The target is bacterial pyridoxamine 5'-phosphate oxidase.

Target sequence: MNEVVQFLNESPIVYFSTIGVDGKPKVRPFQFMLAEEGKVFFCTSNQKDVFSEIEKNKNIELCTMNSKNEWIRINGKVVFSNDMKIKEKVLNSSELVKNIYKSADNKIFEVFYIDDAKATIYDFSGNPPRKYTF

Starting minibinder: SHLTKAEREAITRPQALVFIEQLMPRAKDLIKNKGDKVAEAALEILKKLRVEVKNGADPEEAMKLLHAIAAQLE

Predicted complex (target, then binder):
């Protein structure tokens, strides 16, 4: 778990895949916000197509690479959080996000984490990929 | 080849400015066609960032912010 958080902190822009409302794969960049209580958090606006996609099918996978020639995959299910303490922490973790939404009770501001998460970190060391669940 | 900080910034500054000019029409389209509130905020941030980059702000840091803004626009 600590290695996953370190990876995402170092490479916070991830390529986040969803199942489109048309049943076809969709992918776009997303920003990792923070880790809290063993969960990795993201945010989005409920005006985005990706929000509707996740509402219909919560199964996702993300992928990114770091500067050390490692890459990570994380799959799991999206759970939206209504916990205002968590939403405040996410809002305040990024000046950009704060400037976009202004307040954690902004009605379009949605915060979520990945539940039933399976992470795999790959490298070229010759060792097996490192696996984590959370 | 070894590049000084000034040489790296001279390469990256125009790249950051081009990316700003690419993101602004996307934000404007999202505002017009979807009333996208994130895009409204992003457009104002992009306008300010453009001025800052032209006035010597670190273009490598600007590129990181621009990638984050691009992610928010998706």
């Amino acid at each position: 778990m600590n290695e996953v958080v370190q990876f995402l902190n170092e490479s916070p822009i991830v390529y986040f895949s969803t199942i489109g409302v048309d049943g076809k794969p969709k992918v776009r960049p997303f920003q990792f916000m923070l880790a809290e209580e063993g969960k990795v958090f993201f945010c989005t606006s409920n005006q985005k197509d990706v929000f509707s996609e996740i509402e219909k099918n919560k199964n996702i996978e993300l992928c990114t690479m770091n500067s050390k020639n490692e890459w990570i995959r994380i799959n799991g299910k999206v759970v939206f959080s209504n916990d205002m303490k968590i939403k405040e922490k996410v809002l305040n973790s990024s000046e950009l996000v704060k400037n976009i939404y202004k307040s954690a009770d902004n009605k379009i501001f949605e915060v979520f984490y990945i539940d039933d998460a399976k992470a795999t970190i790959y490298d070229f060391s010759g060792n097996p990929p490192r696996k984590y669940t959370f | 080849s070894h590049l000084t900080k000034a040489e790296r910034e001279a390469i990256t500054r125009p790249q950051a400015l081009v990316f700003i000019e690419q993101l602004m029409p996307r934000a404007k389209d999202l505002i017009k066609n979807k009333g996208d509130k994130v895009a409204e905020a992003a457009l104002e941030i992009l306008k300010k960032l453009r001025v800052e980059v032209k006035n010597g702000a670190d273009p490598e840091e600007a590129m990181k912010l621009l990638h984050a803004i691009a992610a928010q626009l998706e």

All structures and binding changes here were predicted computationally rather than measured.

Trial 1 put tryptophan in place of both Val38 and Ala41 on the binder's helix 2, and glutamate in place of Ala68 on helix 3. It ranked far worse than the starting design, which stayed the baseline. Val38 had rested against target Ile100 and Tyr101, whereas Trp38 met Ile100 and Lys48. Position 41 moved from target Ile100 to Asn99, and Glu68 leaned on target Gln31. Binder Gln72 gained contacts, but the neighboring backbone hydrogen bonds to target Gln47 and the salt bridge to target Lys48 were lost, suggesting that the bulky rings displaced the start of helix 2.

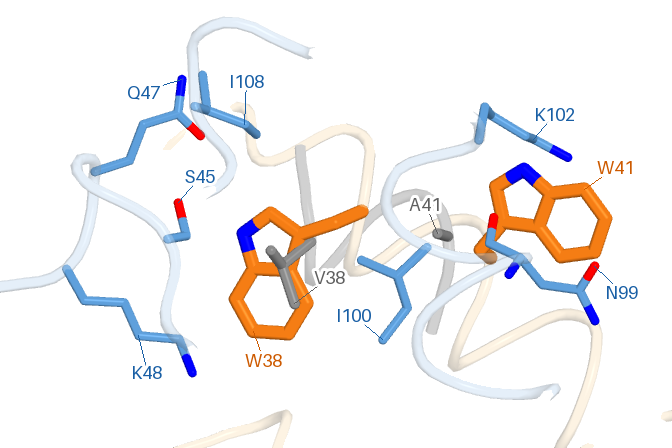
Tryptophan in place of Val38 and Ala41, with old side chains gray, new ones orange, and target residues including Lys48, Asn99 and Ile100 blue. Here and below, any dashes link polar atoms that lie close in one sampled model; some don't hold up in repeat predictions, and the text doesn't count them.

Trial 2 combined threonine in place of Lys37 with tryptophan in place of both Ala41 and Glu74. The calculation strongly disfavored it. Lys37 had contacted target Gln47 and Ile108, and the terminal Glu74 had lain against target Arg28 and Pro29. No reliable binding arrangement emerged, leaving no new contacts to interpret.

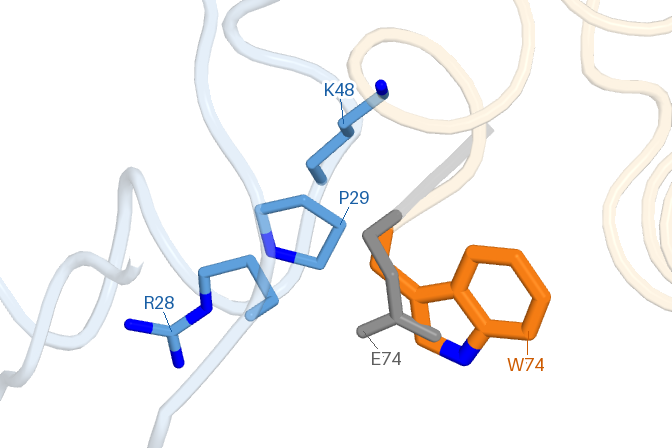
Tryptophan in place of Glu74, with target Arg28, Pro29 and Lys48.

Trial 3 used valine in place of both Ile45 and Ala68, plus glutamine in place of Glu74, and ranked much worse. Ile45 and Ala68 had only grazed the target around Leu96. The variant could not be placed with confidence, and the old contacts did not explain why such modest swaps cost so much.

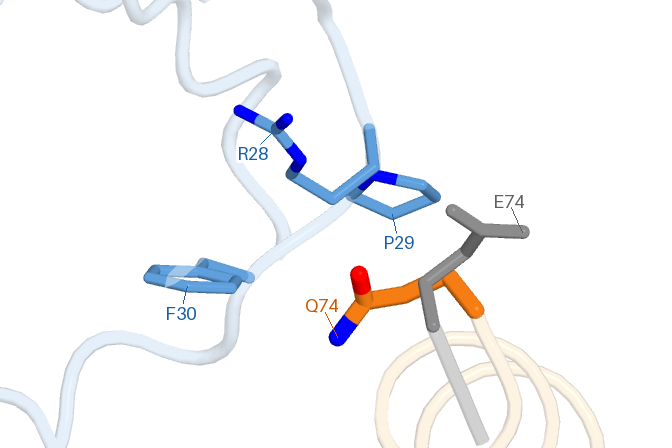
Glutamine in place of Glu74, with target Arg28, Pro29 and Phe30.

In trial 4, methionine in place of Leu65 and aspartate in place of Gln72, both on helix 3, gave what was expected to be a far weaker binder. The original side chains had touched target Leu96 and Ile100, respectively. The new complex was too uncertain to read, though a charge beside those nonpolar residues was a plausible liability.

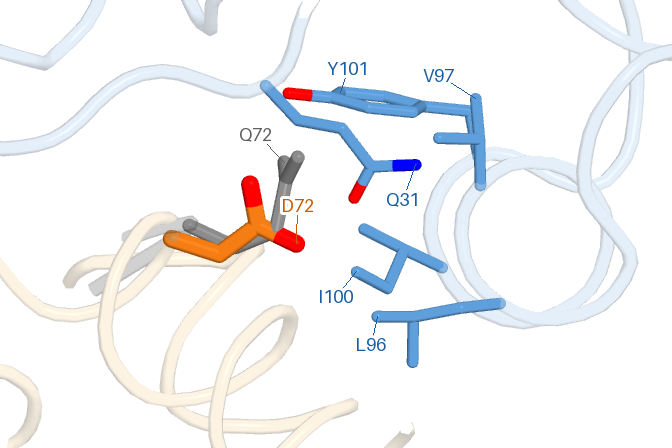
Aspartate in place of Gln72, with target Leu96, Val97 and Ile100.

Trial 5 put threonine in place of Ala71 and methionine in place of Gln72. It ranked better, and both swaps entered the baseline. Met72 kept the backbone hydrogen bond to target Lys48 and the contact with Ile100 while also reaching Leu96. Thr71 held on to target Pro29 but gave up Phe30. Elsewhere, binder Ile45 settled against target Ile100, and binder Leu73 lost its backbone bond to target Lys48. A flexible, nonpolar side chain spanning the hydrophobic patch probably helped, although neither swap was tested alone.

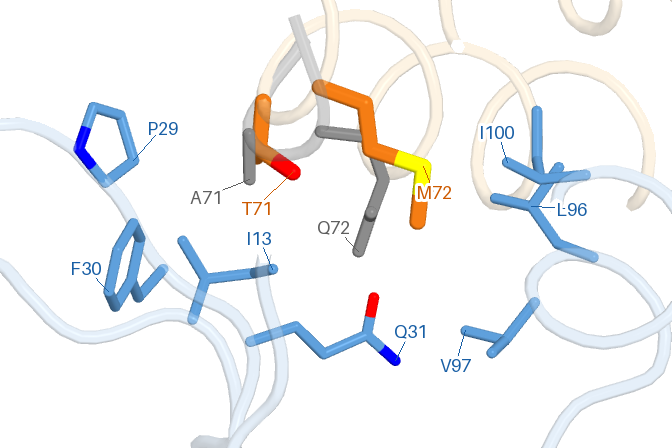
Methionine in place of Gln72 and threonine in place of Ala71, with target Pro29, Phe30, Leu96 and Ile100.

Trial 6, with methionine in place of both Ile45 and Leu65, was disfavored by the calculation. Met45 added target Leu96 to its contacts with Asn99 and Ile100, and position 65 still met Leu96. The contacts alone did not explain the decline; perhaps the branched originals fitted with less loss of flexibility.

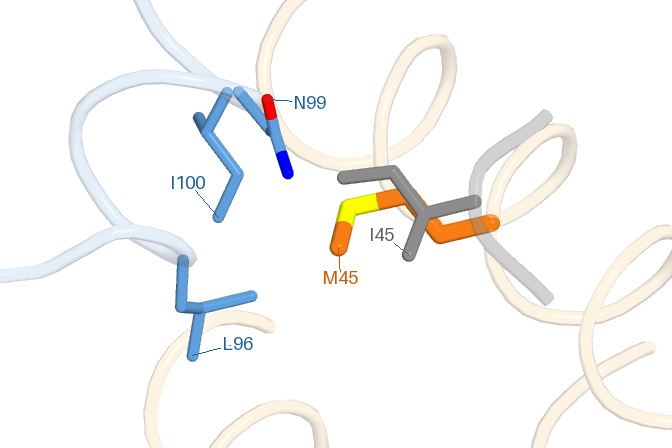
Methionine in place of Ile45, with target Leu96, Asn99 and Ile100.

Trial 7 paired glutamate in place of Lys37 with glycine in place of Ala57. The ranking hardly moved, so neither was kept. Glu37 retained lysine's contacts and added a hydrogen bond to target Gln47, while binder Gly35 lost its backbone bond to that residue, possibly an even trade. Position 57, in a loop, had no lasting target contact either way.

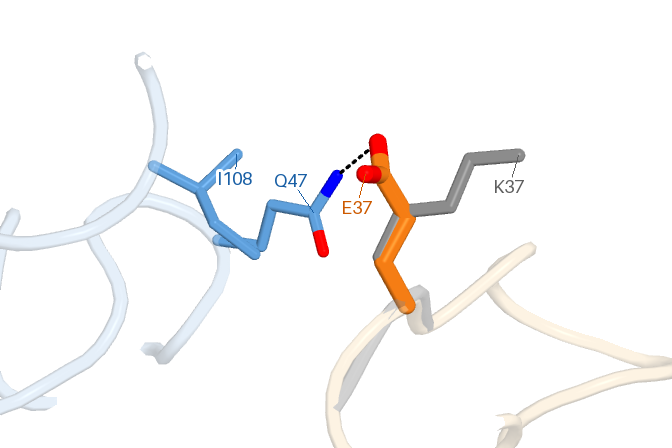
Glutamate in place of Lys37, with target Gln47 and Ile108.

Trial 8 introduced methionine in place of Ala42 and glutamate in place of Met72, and ranked far worse. Ala42, on helix 2, had only skimmed target Ile100, while Met72 had covered both it and Leu96. No dependable complex was predicted. As in trial 4, burying an acid at 72 may have been costly, though crowding at 42 could also have contributed.

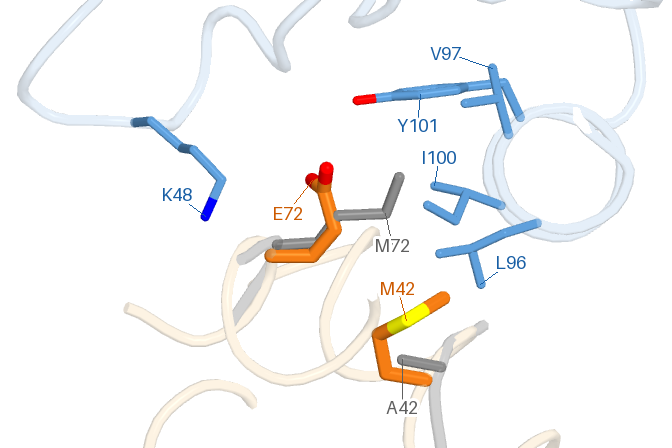
Glutamate in place of Met72 and methionine in place of Ala42, with target Lys48, Leu96 and Ile100.

Trial 9 put phenylalanine in place of Leu30 on helix 1 and valine in place of Ile45. A weaker binder was expected. Phe30 lost leucine's faint contact with target Lys48, and Val45 met target Leu96 instead of Asn99 and Ile100. Binder Gly35 also lost its bond to target Gln47. The shorter valine may have left Ile100 less well covered.

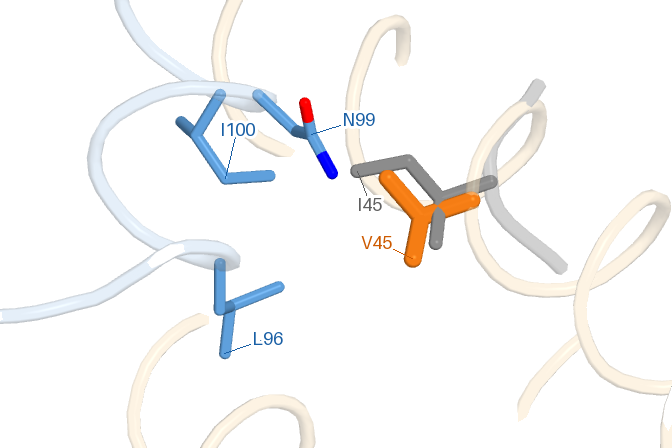
Valine in place of Ile45, with target Leu96, Asn99 and Ile100.

Trial 10 brought methionine in place of Leu3, glutamate in place of Lys37 and lysine in place of His67. The calculation favored it, and all three joined the baseline. Glu37 again gained a hydrogen bond to target Gln47 as binder Gly35 lost one. Neither position 3, near the N terminus, nor 67, on helix 3, consistently touched the target before or after. Since the same exchange left trial 7 level, the accompanying swaps presumably made the difference, for reasons the contacts did not reveal.

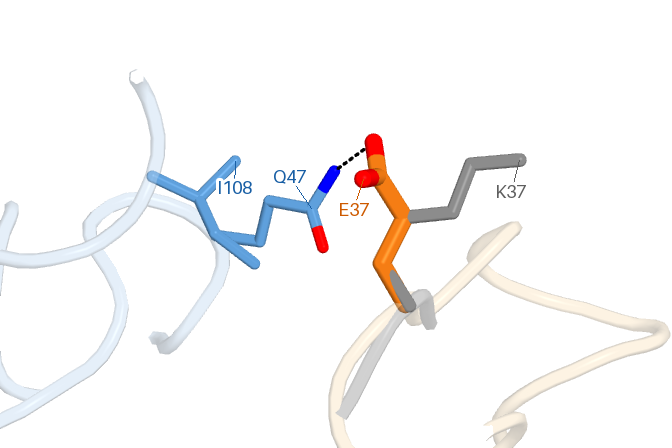
Glutamate in place of Lys37, with target Gln47 and Ile108.

With valine in place of Ala41 and isoleucine in place of Leu73, trial 11 ranked worse. Position 41 still met target Ile100, and 73 still only brushed target Lys48. Around them, binder Thr71 and Met72 picked up target Phe30 and Gln31, respectively, but Met72 left target Leu96 and binder Ile45 left target Ile100. The new beta-branched side chains may have nudged the helices off the hydrophobic patch.

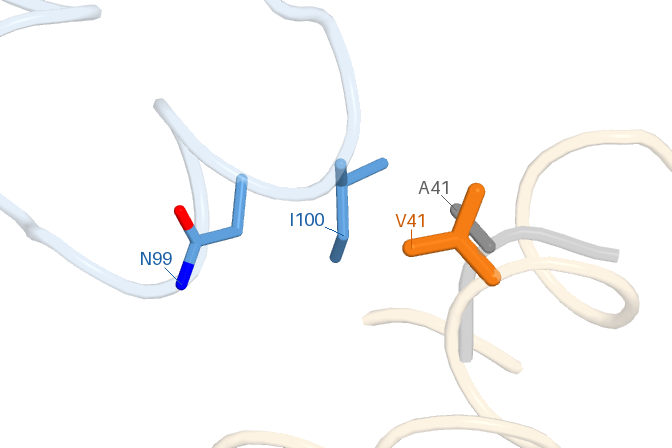
Valine in place of Ala41, with target Asn99 and Ile100.

Trial 12 tried serine in place of Glu37 and threonine in place of Ile69, and was heavily disfavored. Ser37 lost the hydrogen bonding to target Gln47 and scarcely reached Ile108, while Thr69 kept little of isoleucine's contact with target Leu96. Binder Ile45 also slipped off target Ile100, although Thr71 gained target Phe30. Both replacements were probably too small to fill the vacated space.

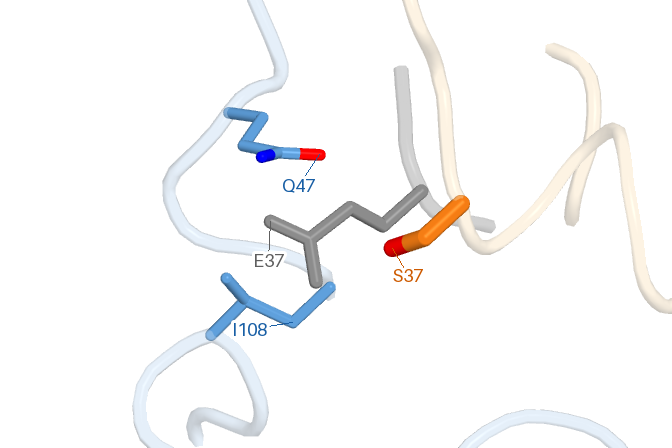
Serine in place of Glu37, with target Gln47 and Ile108.

Trial 13 put alanine in place of Asp36, in the loop before helix 2, and isoleucine in place of Glu37. Much weaker binding was predicted. Ala36 could not form the salt bridge to target Lys48. Ile37 preserved the packing and backbone bond at target Gln47 but lost the side-chain hydrogen bond. Binder Gly35 regained its bond there, and the backbone bond to target Lys48 passed from Met72 to Thr71. Losing the charge pair seemed the likeliest cause, though it was not isolated.

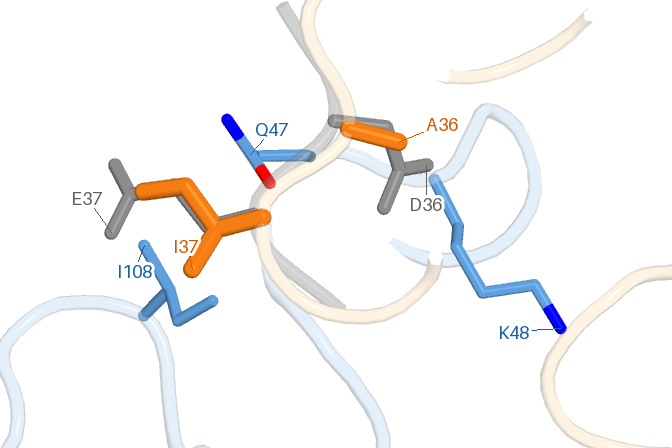
Isoleucine in place of Glu37 and alanine in place of Asp36, with target Gln47, Lys48 and Ile108.

Trial 14 used serine in place of Ala68 and glutamine in place of Glu74. It ranked better and became the baseline. Where alanine had hardly reached target Gln31, the serine formed a hydrogen bond, and Gln74 lay against target Pro29 as well as Arg28. A small hydroxyl apparently suited the amide of Gln31. Gln74 had also appeared in the much poorer trial 3, so its own contribution remained unclear.

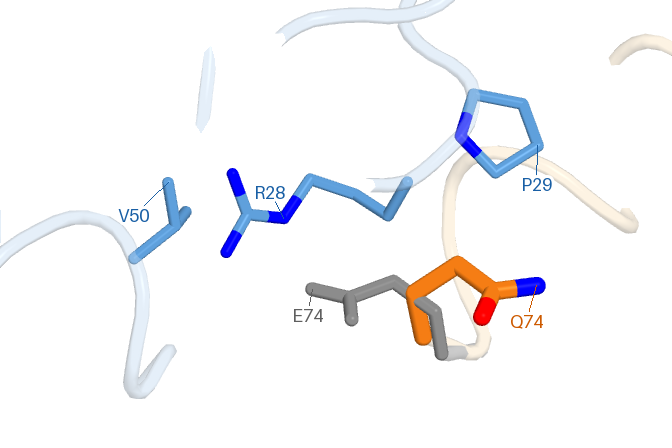
Glutamine in place of Glu74, with target Arg28, Pro29 and Val50.

In trial 15, serine in place of Val38 and asparagine in place of Thr71 were strongly disfavored. Val38 had nestled against target Ile100 and Tyr101, and Thr71 against target Ile13 and Pro29. The model found no convincing placement, perhaps because both swaps removed methyl groups facing nonpolar surfaces.

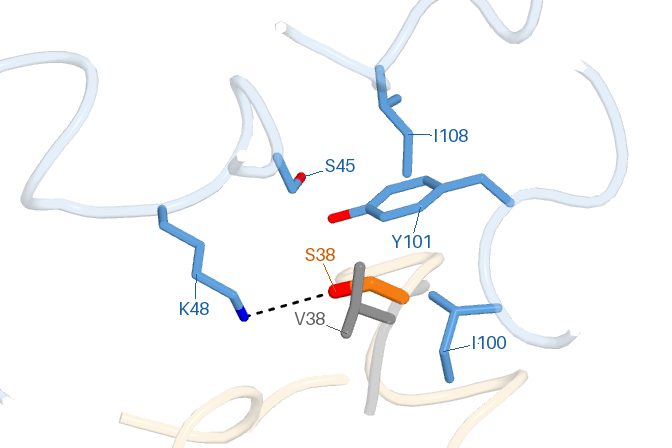
Serine in place of Val38, with target Ile100, Tyr101 and Ile108.

Trial 16 combined methionine in place of Leu30, lysine in place of Asp36 and arginine in place of Ile69. It ranked far below the baseline. Its binding geometry was unresolved, but the old contacts suggested two problems: Lys36 would face its own charge at target Lys48, and Arg69 would bring a charge to target Leu96. Leu30 had been only marginally involved.

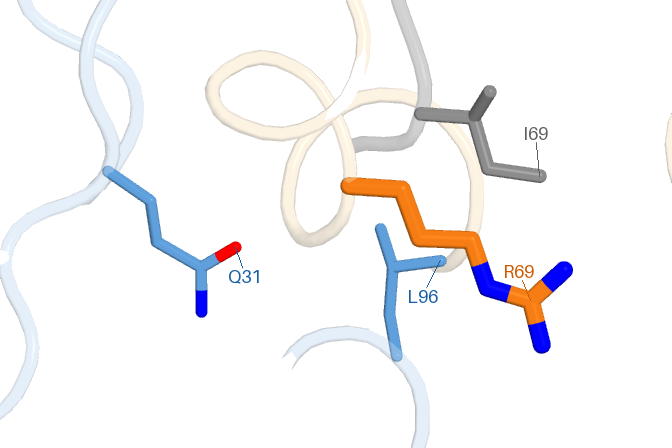
Arginine in place of Ile69, with target Gln31 and Leu96.

Trial 17 put asparagine in place of Lys34 on helix 1 and aspartate in place of Leu73 in the tail. This was expected to be a far weaker binder. Asp73 gained a salt bridge to target Lys48, but the one from Lys34 to target Asp49 disappeared. Also lost were the Ser68 bond to target Gln31, the Thr71 contact with target Ile13 and the Met72 backbone bond to target Lys48. The new charge pair may have drawn helix 3 out of position.

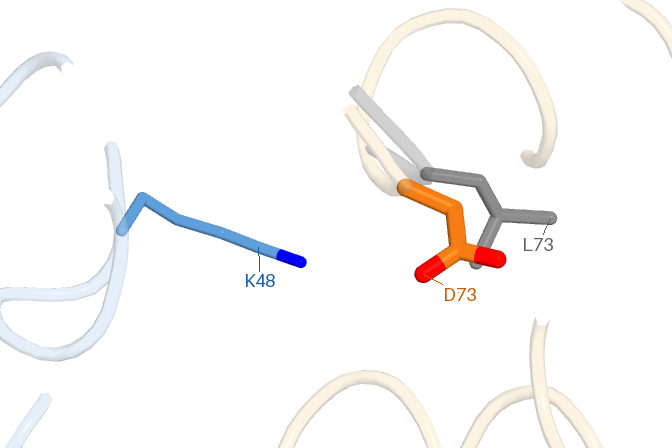
Aspartate in place of Leu73, with target Lys48.

The best design overall came from trial 14 and carried Met3, Glu37, Lys67, Ser68, Thr71, Met72 and Gln74. It ranked far better than the start, with a confidently predicted interface.

Final sequence: SHMTKAEREAITRPQALVFIEQLMPRAKDLIKNKGDEVAEAALEILKKLRVEVKNGADPEEAMKLLKSIATMLQ

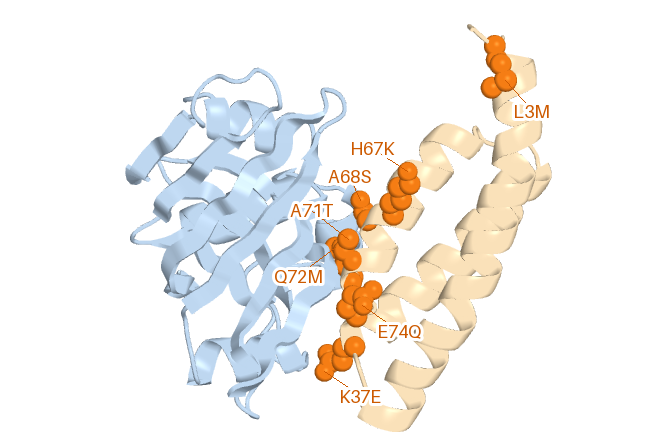
The whole final complex, with the target pale blue, the binder pale orange and side chains that differ from the start as orange spheres.

For this target, the predictions favored nonpolar cover over its Leu96, Ile100 and Tyr101, supplied by binder Val38, a small Ala41, Ile45, Leu65, Ile69 and Met72. Beside that patch they favored complementary charges, with binder Lys34 facing target Asp49 and binder Asp36 facing target Lys48, and hydrogen bonds from Glu37 to target Gln47 and from Ser68 to target Gln31. Binder Thr71 and Gln74 covered the edge formed by target Ile13, Arg28 and Pro29.

Because swaps always came in groups, the cautions for individual binder positions are inferences. The predictions went against designs with larger residues at 41, acids at 72, polar or charged replacements at 38 or 69, tryptophan at 38, valine or methionine at 45, or the loss of either original salt bridge.